Student: Which surface of the target does this binder cover?

Tutor: An exposed strand edge, the helix near the N-terminus and the neighbouring loops of an Sm domain-containing protein from the TACK group. Every structure and change in binding here is a prediction, not a measurement.

Student: The target sequence is: MSEDGIASQLLQESVGKIVLVKLKGRRSVKGKIKGFDKQMNIVITEATEVIEQQSNNNDNSEKGKGQEQETQVGDALIRGDNVITIAVL

The 92-residue minibinder starts as: MSEIEKLFKKFEGASEKEMSKLLNEFFEKQAKGMSFEEQKKLALEIMNEFENYVLEKEEKGEPLDVNLLIGEVILKNGEPSIGFLVAPYKLQ

Each trial mutates the best binder so far, the baseline. Leu68 touches target Thr85 and pairs its backbone with Ile84 and Ile86. Which way does Leu68 to Lys move binding?

Tutor: Sharply downward, in the prediction. The variant cannot be placed reliably, so its contacts are unknown. Burying a charge where the strands pair is probably costly.

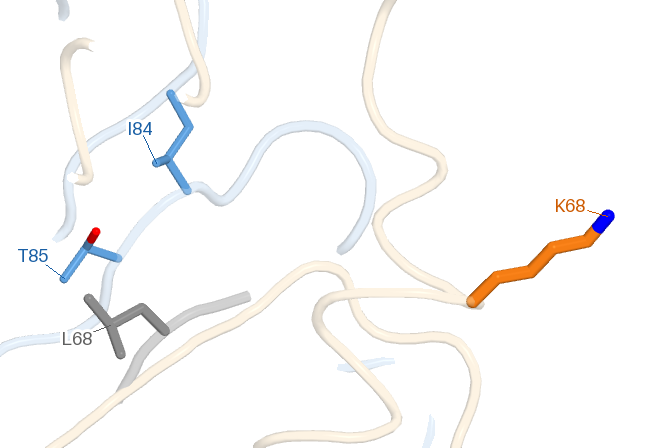
Leu68 to Lys, overlaid on the earlier pose beside target Ile84 and Thr85, with the old side chain gray, the new one orange and target residues blue. Dashes in these pictures mark polar contacts in a single prediction; the discussion ignores those that don't recur across predictions.

Student: Loop residue Lys76 has no lasting target contact, while Tyr89 rests on target Asp81 and hydrogen-bonds to its backbone. Would you say Lys76 to Trp with Tyr89 to Val binds more poorly?

Tutor: No, predicted binding is comparable. Trp76 finds no partner, and Val89 only grazes target Gln39, Met40 and Gly80, so the tyrosine's contacts seem dispensable.

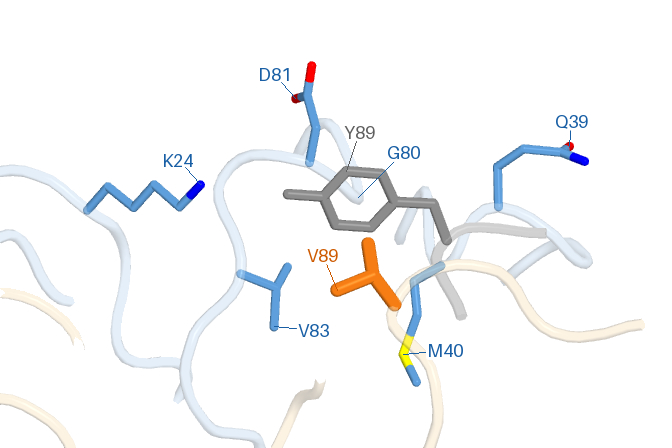
Tyr89 to Val near target Gln39, Met40, Gly80 and Asp81.

Student: Does Tyr89 to Trp alone, replacing that same ring against target Asp81, make a stronger or weaker binder?

Tutor: Neither, as modelled. Trp89 lies against target Gly80, and binder Glu58 stops leaning on target Lys24. A larger ring apparently adds nothing overall.

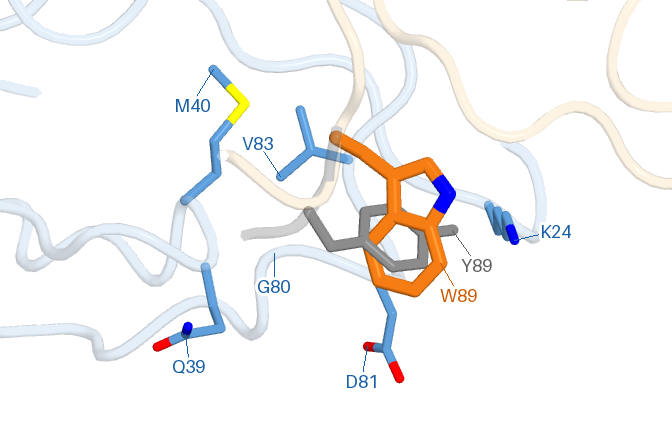
Tyr89 to Trp near target Lys24, Gly80 and Asp81.

Student: Asn48, in the binder's third helix, just brushes target Lys22. Does Asn48 to Glu leave binding intact?

Tutor: Yes, it is predicted to be essentially untouched. Despite the nearby positive charge, Glu48 forms no persistent contact.

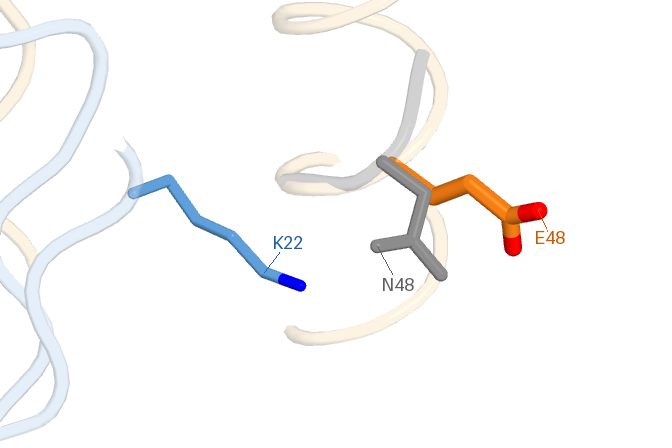
Asn48 to Glu beside target Lys22.

Student: Asn67, in the first strand, touches target Met40 and Val83, hydrogen-bonding to the latter's backbone. Phe84, in the second, has no stable target contact. Does Asn67 to Thr with Phe84 to Asn reduce binding?

Tutor: Yes, predicted binding falls. The binder shifts, with Thr67 skimming target Val83 and Ile84, and Asn84 skimming target Leu10. Binder Glu51 loses its salt bridge to target Arg26. The missing hydrogen bond or a loosened binder core could be responsible.

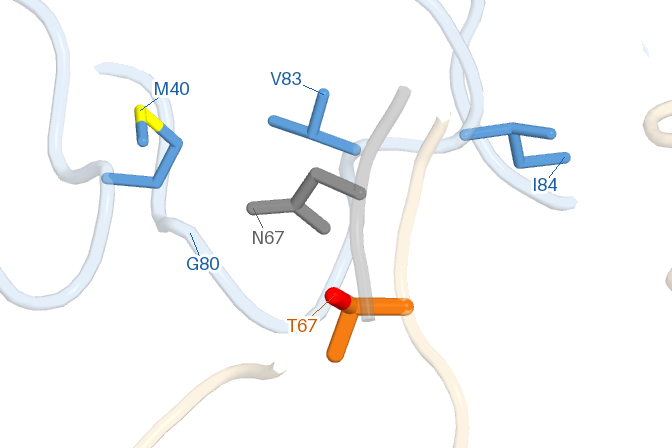
Asn67 to Thr near target Met40, Val83 and Ile84.

Student: Helix residue Glu51 forms salt bridges with target Lys22 and Arg26, while Phe84 lacks a target partner. Is Glu51 to Gln with Phe84 to Ile worse than the baseline?

Tutor: Yes, it is predicted to be worse, and no trustworthy pose emerges. Removing the charge is a plausible cause, but both variants that replace Phe84 suffer, so that ring may matter too.

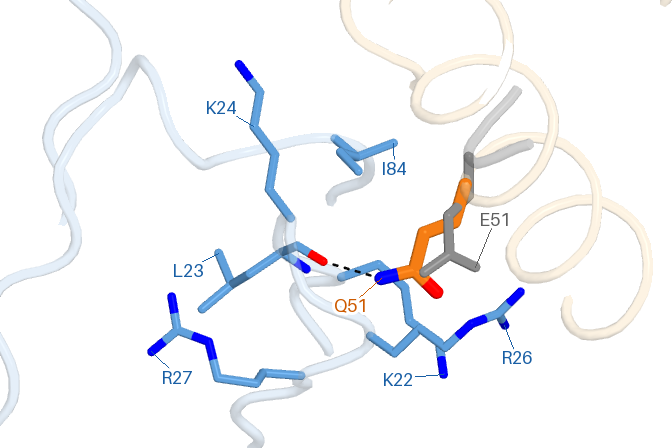
Glu51 to Gln near target Lys22 and Arg26.

Student: Glu58, further along the helix, pairs with target Lys24, and Tyr89 meets target Asp81. Which way does binding go with Glu58 to Ser and Tyr89 to Ile?

Tutor: Neither way, by prediction. Ile89 still touches target Asp81, while Ser58 gives up the salt bridge, which therefore seems to contribute little.

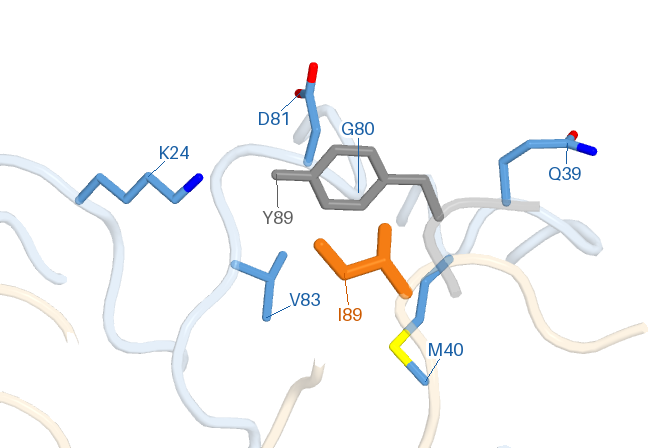
Tyr89 to Ile near target Lys24 and Asp81.

Student: Phe50, in the helix, sits against target Ile84. Ile70, in the first strand, touches target Thr85 and Ala87 and pairs with the backbone of Ile86 and Val88. In your opinion, does Phe50 to Tyr with Ile70 to Val bind more poorly?

Tutor: No, modelled binding is comparable. Tyr50 stays on target Ile84, and Val70 keeps the backbone bonds while touching target Ala87 and Leu89. Both conservative swaps appear to preserve the fit.

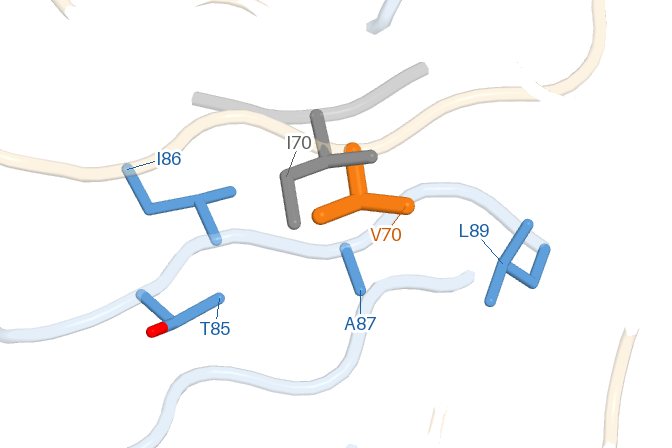
Ile70 to Val near target Thr85, Ala87 and Leu89.

Student: Suppose Phe50 to Tyr, beside target Ile84, comes with Lys76 to Val, off the interface. Stronger or weaker?

Tutor: Neither, according to the prediction. Tyr50 again holds its place. Binder Glu72 gains a backbone hydrogen bond with target Val88, without evident benefit.

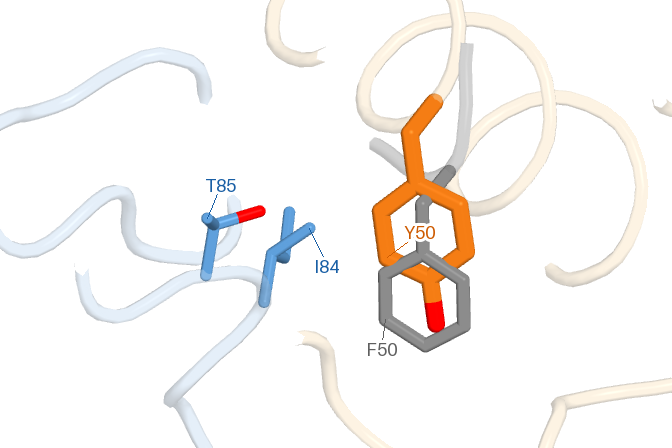
Phe50 to Tyr beside target Ile84 and Thr85.

Student: Strand residue Leu69 nestles against target Leu11 and Ile86. Does Leu69 to Ala leave binding intact?

Tutor: Yes, computed binding is essentially unchanged. Yet Ala69 scarcely reaches target Leu10 and Ile86, and binder Glu51 and Leu91 lose interactions. The contacts do not explain this tolerance.

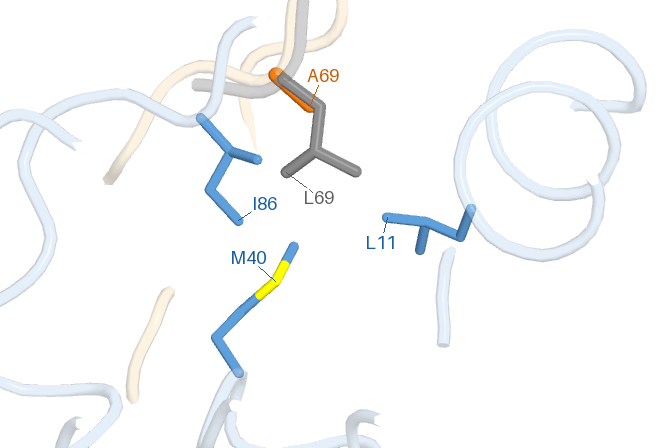
Leu69 to Ala near target Leu11, Met40 and Ile86.

Student: So the baseline is still the starting design. Strand residue Val73 has no regular target contact, and Tyr89 lies on target Asp81. Does Val73 to Ile with Tyr89 to Lys reduce binding?

Tutor: No, predicted binding increases, and both mutations enter the baseline. Lys89 hydrogen-bonds to the backbone of target Val83, despite the like charge of target Lys24 nearby, and binder Pro88 and Gln92 settle against target Asp4. Ile73 stays off the interface but might improve internal packing, so neither mutation earns sole credit.

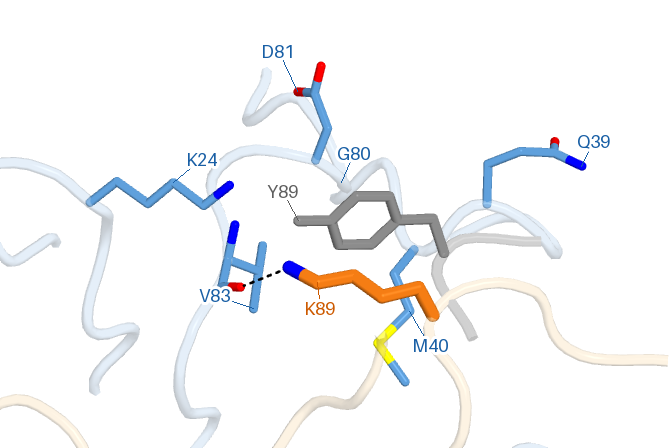
Tyr89 to Lys near target Lys24, Asp81 and Val83.

Student: Phe50 covers target Ile84. Loop residue Leu91 touches target Asp4, Lys38 and Met40, with a backbone bond to Lys38. Is Phe50 to Asn with Leu91 to Glu worse than the baseline?

Tutor: Yes, far worse in the prediction. Asn50 hydrogen-bonds to target Thr85 and the Ile84 backbone, but Glu91 disengages, and binder Pro88 and Gln92 leave target Asp4. Polar bonds probably cannot repay the lost hydrophobic packing, though either mutation could dominate.

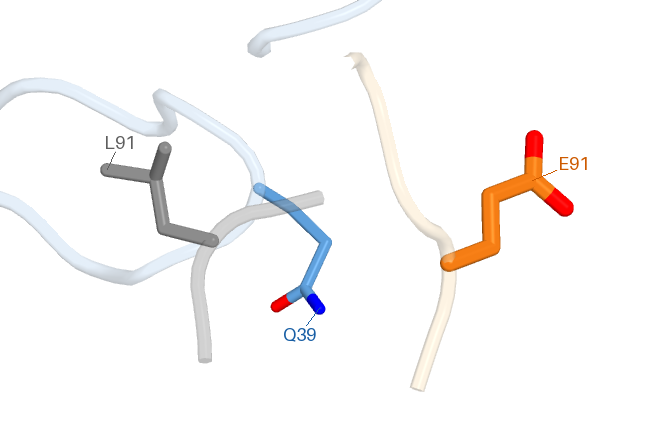
Leu91 to Glu near target Gln39, with the earlier binder overlaid on the new pose.

Student: Leu85, in the second strand, meets Ile6, Ala7 and Leu10 of the target helix. In which direction does Leu85 to Val move binding?

Tutor: Upward, as predicted, and it joins the baseline. Val85 keeps only target Ile6 and Ala7, so added contact is not the explanation. Valine favors strands, and its smaller size may fit better against the helix.

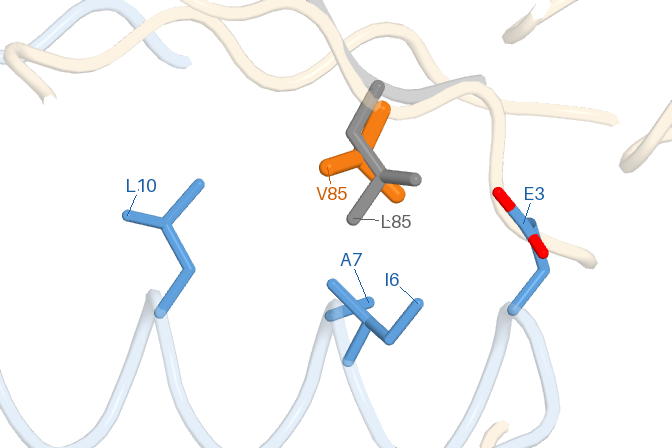
Leu85 to Val near target Ile6, Ala7 and Leu10.

Student: Helix residue Leu55 leans on target Arg26, and strand residue Gly71 hardly reaches target Leu10 and Val88. Would you expect Leu55 to Glu with Gly71 to Ala to bind more poorly?

Tutor: No, it is predicted to bind more strongly, and both are carried forward. Glu55 forms a salt bridge with target Arg26, Ala71 presses on target Leu10, and binder Glu72 gains a backbone bond to target Val88. Charge pairing, a filled gap and a stiffer strand could each contribute.

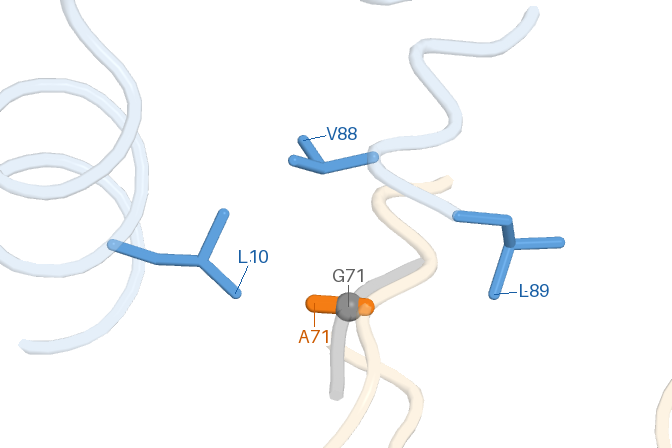
Gly71 to Ala near target Leu10, Val88 and Leu89.

Student: Glu51 bridges target Lys22 and Arg26, while Glu72 pairs with target Val88 and touches Leu89. Is the binder stronger or weaker with Glu51 to Ala and Glu72 to Lys?

Tutor: Much weaker, as modelled. Ala51 touches target Ile84, but the salt bridges from binder positions 51 and 55 vanish. Lys72 loses the backbone bond, lies against target Leu10 and Val88, and pairs with target Glu13 near the like-charged Lys17. Lost charge pairing and a disturbed strand may both hurt.

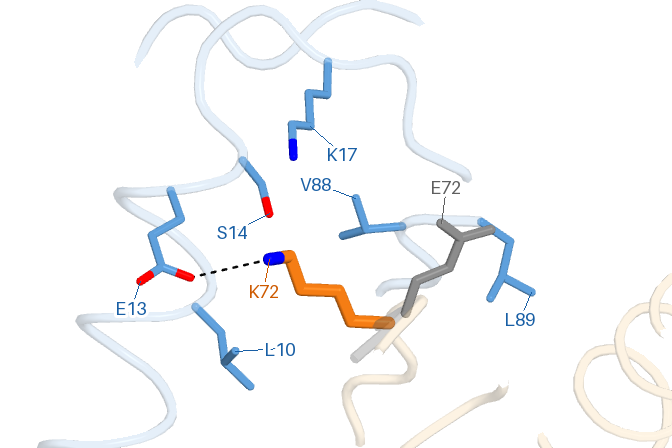
Glu72 to Lys near target Leu10, Glu13, Lys17 and Val88.

Student: Asn48 now has no firm contact, and Glu72 sits at target Val88 and Leu89. Does Asn48 to Asp with Glu72 to Lys leave binding intact?

Tutor: No, predicted binding is badly impaired, although Asp48 bridges to target Lys22 and Lys72 again to target Glu13. Binder Leu69 now pairs with target Ile84, suggesting that the strand slips out of register. Lys72 is the shared suspect, though it is never tried alone.

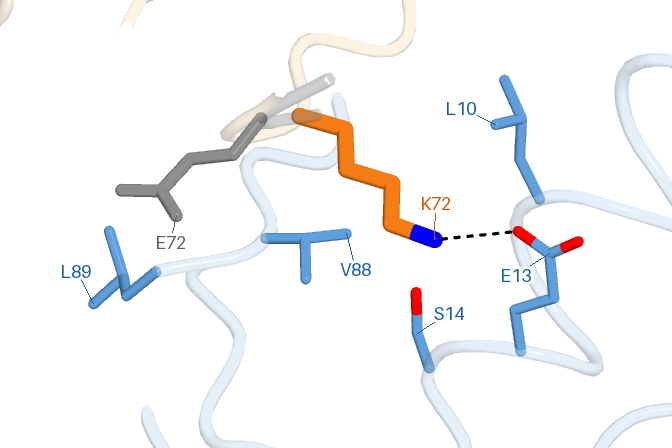
Glu72 to Lys near target Glu13, Val88 and Leu89.

Student: Which design is best overall?

Tutor: The one carrying Leu55 to Glu, Gly71 to Ala, Val73 to Ile, Leu85 to Val and Tyr89 to Lys, predicted to bind far better than the start: MSEIEKLFKKFEGASEKEMSKLLNEFFEKQAKGMSFEEQKKLALEIMNEFENYVEEKEEKGEPLDVNLLIAEIILKNGEPSIGFVVAPKKLQ

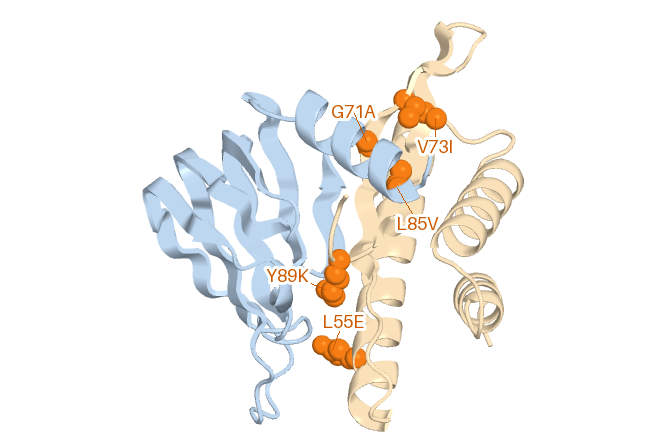
The final complex, with the target pale blue, the binder pale orange and side chains that differ from the start as orange spheres.

Student: What does this target want from a binder?

Tutor: The predictions favor a strand whose Leu68, Ile70 and Glu72 pair with the backbone of target Ile84, Ile86 and Val88. Around it, they favor hydrophobic binder residues: Met47, an aromatic ring at 50, Leu91, and compact Ala71 and Val85 against the target helix. Acids at binder positions 51 and 55 complement the target's Lys22 and Arg26 patch. Binder position 89 is tolerant, with lysine in the best design.

They disfavor lysine at binder position 68. On the less certain evidence of paired mutations, they also disfavor lysine at 72, polar replacements at 50 and 91, neutralizing Glu51, and giving up Asn67 and Phe84. A new salt bridge seems a poor trade for disturbed strand pairing.